# Minibinder substitutions against a Rhodococcus YbjQ family protein

The target is a YbjQ family protein from Rhodococcus.

Target sequence: MIIATTNDIPGARITQVFGQVFGLTVRSRNIGSSFGSMVKSVRGGELKGVTQLLHDARQEALQRLQAEAEAVGANAVIAFRFETNEYADSGVEVCAYGTAVTI

Starting binder sequence: DTIIFELTYNGKRYLVIAIRLSPRTDGYRVIIYELTDEGKKLIVVQVVTITIEGVDDDEEFRRFLRKIVRRVARKFIRILEENQ

Here is the predicted structure of the unmutated complex.
Amino acid sequence: MIIATTNDIPGARITQVFGQVFGLTVRSRNIGSSFGSMVKSVRGGELKGVTQLLHDARQEALQRLQAEAEAVGANAVIAFRFETNEYADSGVEVCAYGTAVTI
Amino acid sequence: DTIIFELTYNGKRYLVIAIRLSPRTDGYRVIIYELTDEGKKLIVVQVVTITIEGVDDDEEFRRFLRKIVRRVARKFIRILEENQ
């Protein structure tokens, strides 16, 4: 699966457009009222925990995006975007989206 | 195991449904209809992962889940409107 942030893929011709595909993951922990407080308290070794949370969420969002694109018969995703949001209620959201196409 | 609610975004009404796929997974099918005078129009069917840890109480879990599903639904609606 080829993924590009641009509206085309150099050296390739788009033969079909299937529309928009999404991959979204939310991971939330009950650590009081603020994810920002957790981030401020993780220093040194504890930064690995936060980094791992974001890494896991990003990987899962990508896998869901690719699975959705494959399900419609696409071999590429163009106009690819990642968005990450922190929830004040102790969570992180990662959304991958783009346009599923064939080349 | 099913979350259902209405929301309004930019003056349009939506019906949001989230169904847990299995008791063994954190996967949810999110379904969004736009509500119009002529009926409902399907705009989103999407599987998402929602992992909630540290919540033992069922009512508290459903409250957190509903909050998250609401934010997820608003995100999908925004992205679809921006690509139109």

All structures and binding effects here are model predictions, and experiments might show something different.

## V45N

Binder Val45, on strand 4, has no assignable contacts, because the starting design cannot be placed reliably on the target. With asparagine here, the mutant ranks better and becomes the incumbent. Asn45 makes no consistent contact with the target, so contacts do not explain the gain.

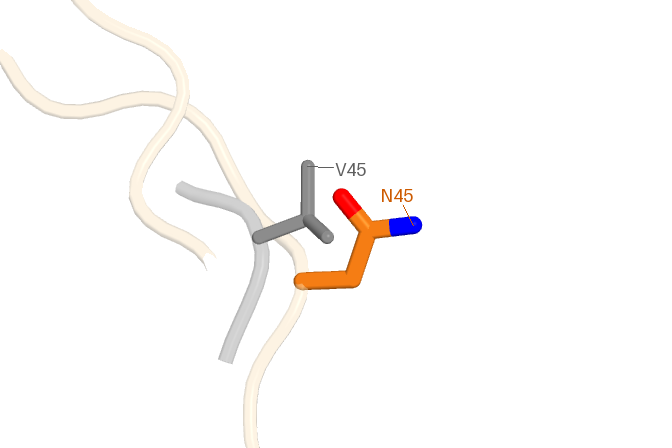
V45N, with the old side chain in gray and the new one in orange; target residues, blue in close-ups, are too distant to appear here. The close-ups each come from a single predicted structure, whose polar contacts are dashed; the text follows the consensus of the predictions, so the two can differ.

## R71I

Arg71, on binder helix 1, rests against target Tyr87. Replacing it with isoleucine reduces predicted binding. The binder's placement becomes uncertain, perhaps because a short, branched side chain cannot lie along the tyrosine ring as arginine can.

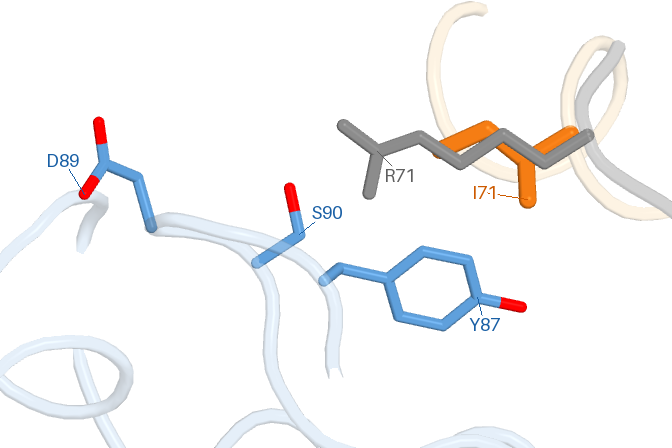
R71I with target Tyr87, Asp89 and Ser90.

## F64Y

This substitution adds a hydroxyl to binder Phe64, a helix 1 residue lying against target Asn30. It is predicted to be neutral and is not kept. Tyr64 only grazes Asn30, which suggests that close packing here contributes little.

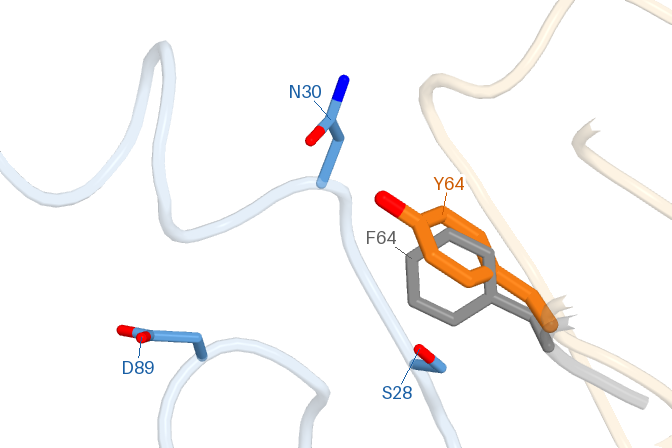
F64Y beside target Ser28, Asn30 and Asp89.

## R78Y

On binder helix 1, Arg78 forms a salt bridge with target Glu83. The tyrosine mutant ranks far worse than the incumbent. No reliable binding arrangement remains, probably because a neutral ring cannot replace the charge pairing that helps position the helix.

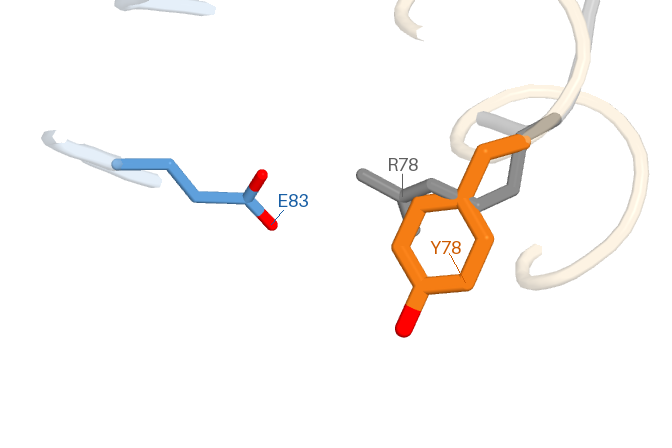
R78Y with target Glu83.

## Q46W

Binder Gln46, on strand 4, hydrogen-bonds to the backbone of target Phe22 and sits against target Phe22 and Glu68. Tryptophan here makes a poorer predicted binder. The complex is no longer well defined; the bulky indole likely fits badly where a slim amide could reach the backbone.

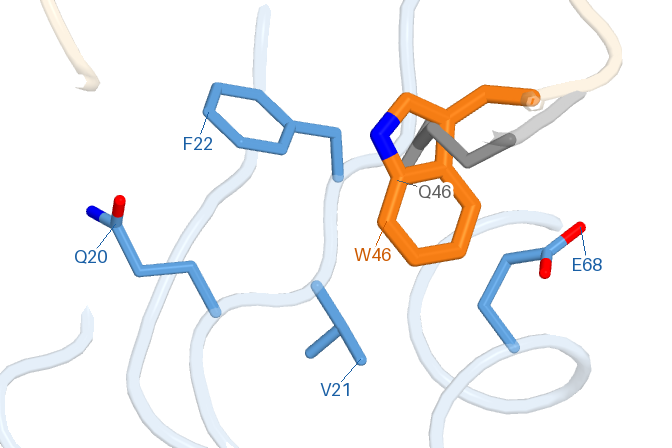
Q46W among target Gln20, Val21, Phe22 and Glu68.

## I52W

Ile52, farther along binder strand 4, makes only glancing contact with target Ser28. When it becomes tryptophan, the modelled interaction gets weaker. Trp52 lies more fully against Ser28, but binder Glu53 loses its backbone hydrogen bond to that residue. Packing also disappears between binder Gln46 and target Glu68, and between binder Thr51 and target Arg27. Accommodating the large ring appears to disturb the strand along its length.

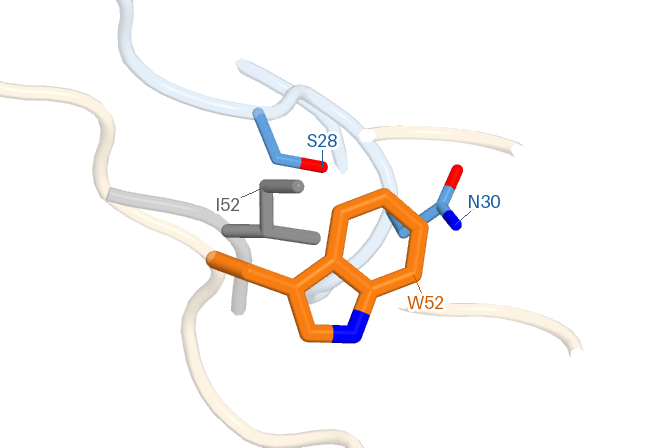
I52W near target Ser28 and Asn30.

## T51S

Binder Thr51, on strand 4, pairs through backbone hydrogen bonds with target Val26 and Ser28 and leans on target Arg27. Serine leaves predicted binding essentially unchanged, so the incumbent stays. Ser51 retains all these contacts, suggesting that the methyl group is dispensable. Target Asn30 gains a hydrogen bond with the backbone of binder Gly54, while losing its hydrogen bond with binder Glu60 and its packing with binder Phe64.

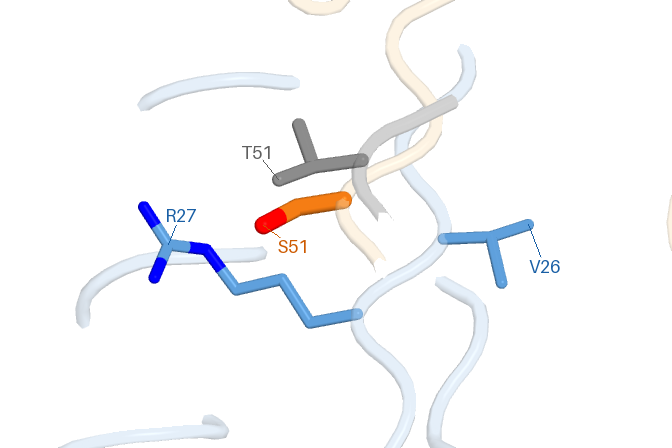
T51S with target Val26 and Arg27.

## I50T

Ile50, on binder strand 4, makes a hydrophobic contact with target Val26. Threonine is predicted to be strongly deleterious. The mutant has no dependable position on the target. Since threonine keeps the beta branching that suits a strand, the likely cause is its smaller, more polar side chain.

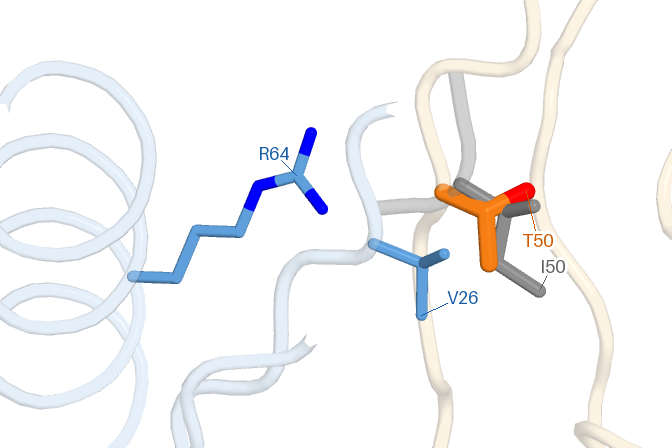
I50T alongside target Val26 and Arg64.

## Q46N

Asparagine shortens binder Gln46, which contacts target Phe22 and Glu68 and hydrogen-bonds to the Phe22 backbone. Predicted binding improves, making V45N/Q46N the incumbent. Asn46 preserves those interactions, and neighbouring binder Val47 now nestles against target Glu68. The shorter amide may let the strand settle closer, consistent with the poorer result for bulky tryptophan.

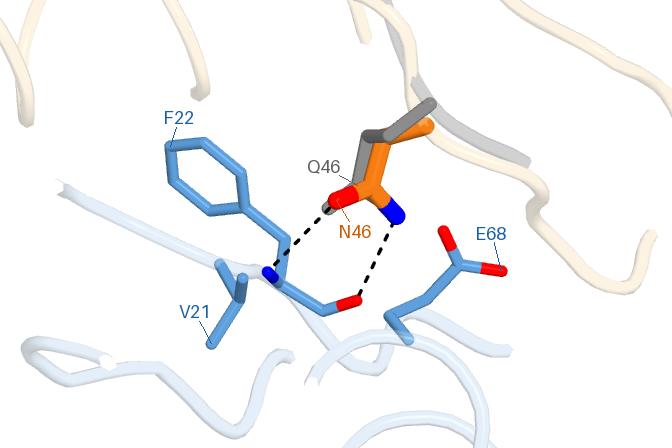
Q46N with target Val21, Phe22 and Glu68.

## T49I

Binder Thr49, in the middle of strand 4, makes backbone hydrogen bonds with target Leu24 and Val26 and touches target Thr25. The isoleucine mutant ranks worse. Ile49 keeps these contacts and also reaches target Glu60 and Arg64, but binder Val47 loses its packing against target Glu68. A purely hydrocarbon side chain may be a poor neighbour for these charged helix residues, despite the added contact.

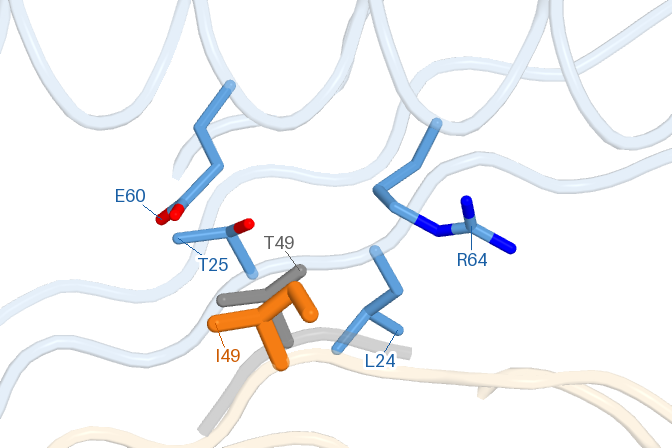
T49I amid target Leu24, Thr25, Glu60 and Arg64.

## F76H

Phe76, on binder helix 1, lies over target Phe22 and Leu24. With histidine in its place, predicted binding is reduced. His76 still meets Phe22 but no longer Leu24. Binder Asn46 loses its hydrogen bond to target Phe22 and its packing with target Glu68, and the backbone of binder Val47 loses its bond to Glu68, although binder Thr49 gains one to target Arg64. The smaller, polar ring probably covers this hydrophobic patch poorly, with effects that spread to the strand.

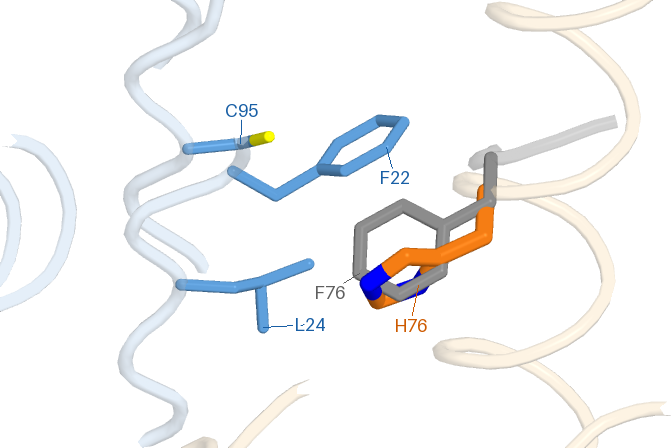
F76H with target Phe22, Leu24 and Cys95.

## I68S

From helix 1, binder Ile68 contacts target Val26, the residue that binder Ile50 also meets. Serine yields a far poorer predicted binder. Ser68 only brushes target Val26 and Ser28, and binder Asn46 trades its earlier contacts for a hydrogen bond to target Glu68. A new hydrogen bond from binder Thr49 to target Arg64 and a salt bridge from binder Glu53 to target Arg27 do not compensate. As with I50T, lost hydrophobic cover over Val26 is the likely cause.

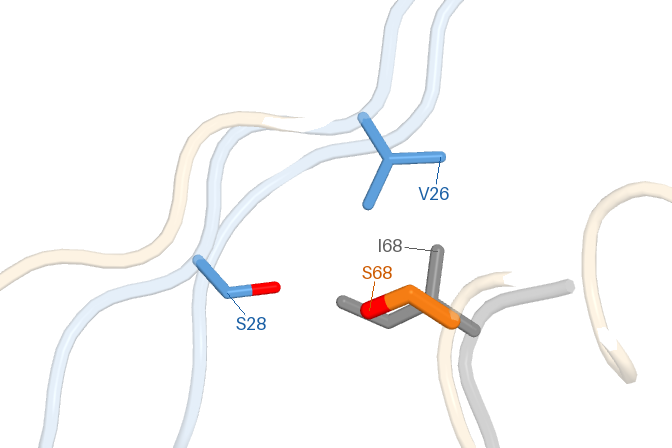
I68S near target Val26 and Ser28.

## F76M

Methionine replaces binder Phe76, whose ring contacts target Phe22 and Leu24. The modelled interaction gets stronger, and V45N/Q46N/F76M becomes the incumbent. Met76 holds both contacts, while the backbone of binder Gly54 gains a hydrogen bond to target Asn30. Taken with F76H, this suggests that the site needs hydrophobicity more than aromaticity, and that a flexible side chain fits it more easily.

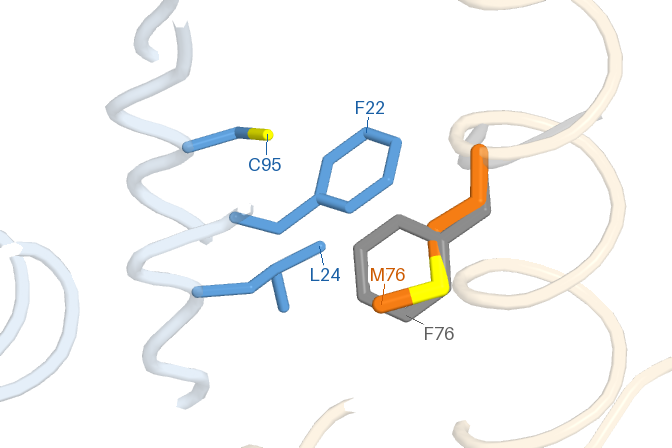
F76M beside target Phe22, Leu24 and Cys95.

## I50P

Here binder Ile50, the strand's hydrophobic partner for target Val26, becomes proline. Predicted binding is greatly reduced. The binder can no longer be placed with confidence. Proline offers less hydrophobic reach, and its constrained backbone and missing amide hydrogen probably distort the strand as well.

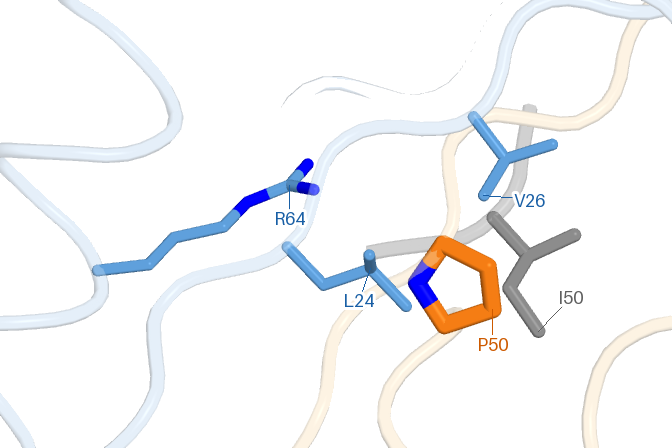
I50P with target Leu24, Val26 and Arg64.

## F64R

Arginine puts a positive charge in place of binder Phe64, which rests on target Asn30. The mutant ranks about level with the incumbent and is not carried forward. The new side chain keeps the contact with Asn30 and adds a hydrogen bond to it. Similar results for phenylalanine, tyrosine and arginine suggest a position tolerant of varied large residues.

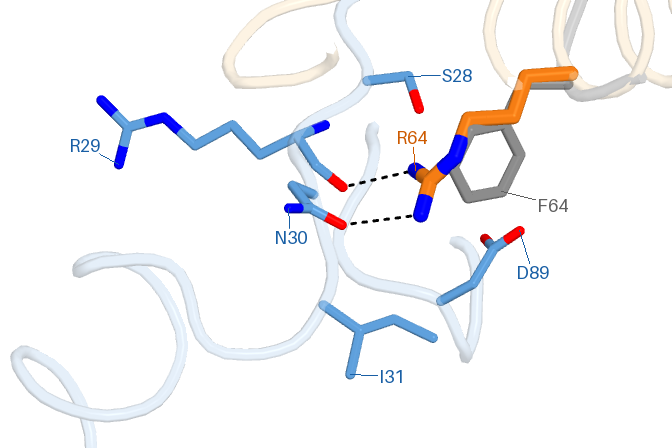
F64R among target Ser28, Arg29, Asn30, Ile31 and Asp89.

## K67V

Lys67, on binder helix 1, forms a salt bridge with target Asp89. Substitution by valine is predicted to be neutral, leaving the incumbent in place. Val67 has no persistent contact with the target. The bridge may be expendable because binder Arg71 also pairs with Asp89 in the incumbent.

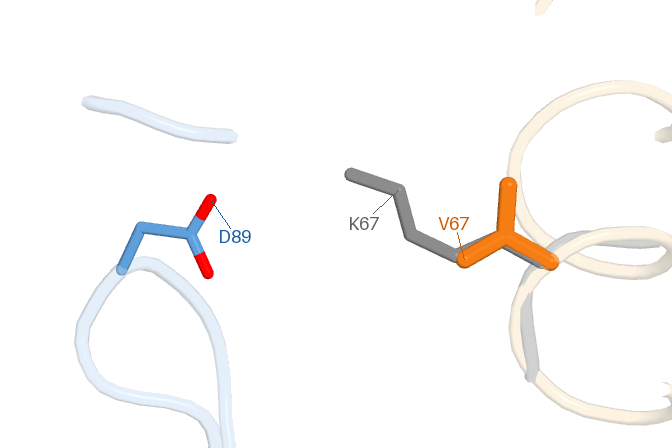
K67V with target Asp89.

## V45N/Q46N/F76M

The best design overall carries these three substitutions. It ranks far better than the start and has a confidently predicted interface.

Final binder sequence: DTIIFELTYNGKRYLVIAIRLSPRTDGYRVIIYELTDEGKKLIVNNVVTITIEGVDDDEEFRRFLRKIVRRVARKMIRILEENQ

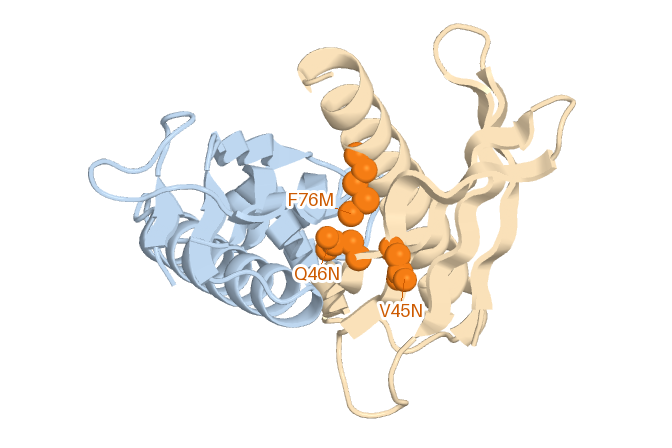
The whole final complex, with the target in pale blue, the binder in pale orange and the V45N/Q46N/F76M side chains as orange spheres.

The predictions favor a binder whose strand 4 pairs with the target backbone from Leu24 to Asn30, through binder Thr49, Thr51 and Glu53, while helix 1 covers the adjoining sheet. Hydrophobic side chains appear central: binder Ile50 and Ile68 over target Val26, and a nonpolar residue at binder position 76 over target Phe22 and Leu24, where methionine ranks above phenylalanine.

Around this core, the predictions favor keeping binder Arg78 opposite target Glu83 and binder Arg71 against target Tyr87. A short amide suits binder position 46, where it reaches the backbone of target Phe22. Asparagine is also preferred to valine at binder position 45, for reasons the contacts leave open. Binder positions 51, 64 and 67 tolerate the substitutions tried, without gain.

The binder changes to avoid, on these predictions, are polar residues at 50, 68 or 76, proline at 50, tryptophan at 46 or 52, and isoleucine at 49. Added contacts alone are a poor guide: the favored substitutions leave both the strand pairing and the hydrophobic cover intact.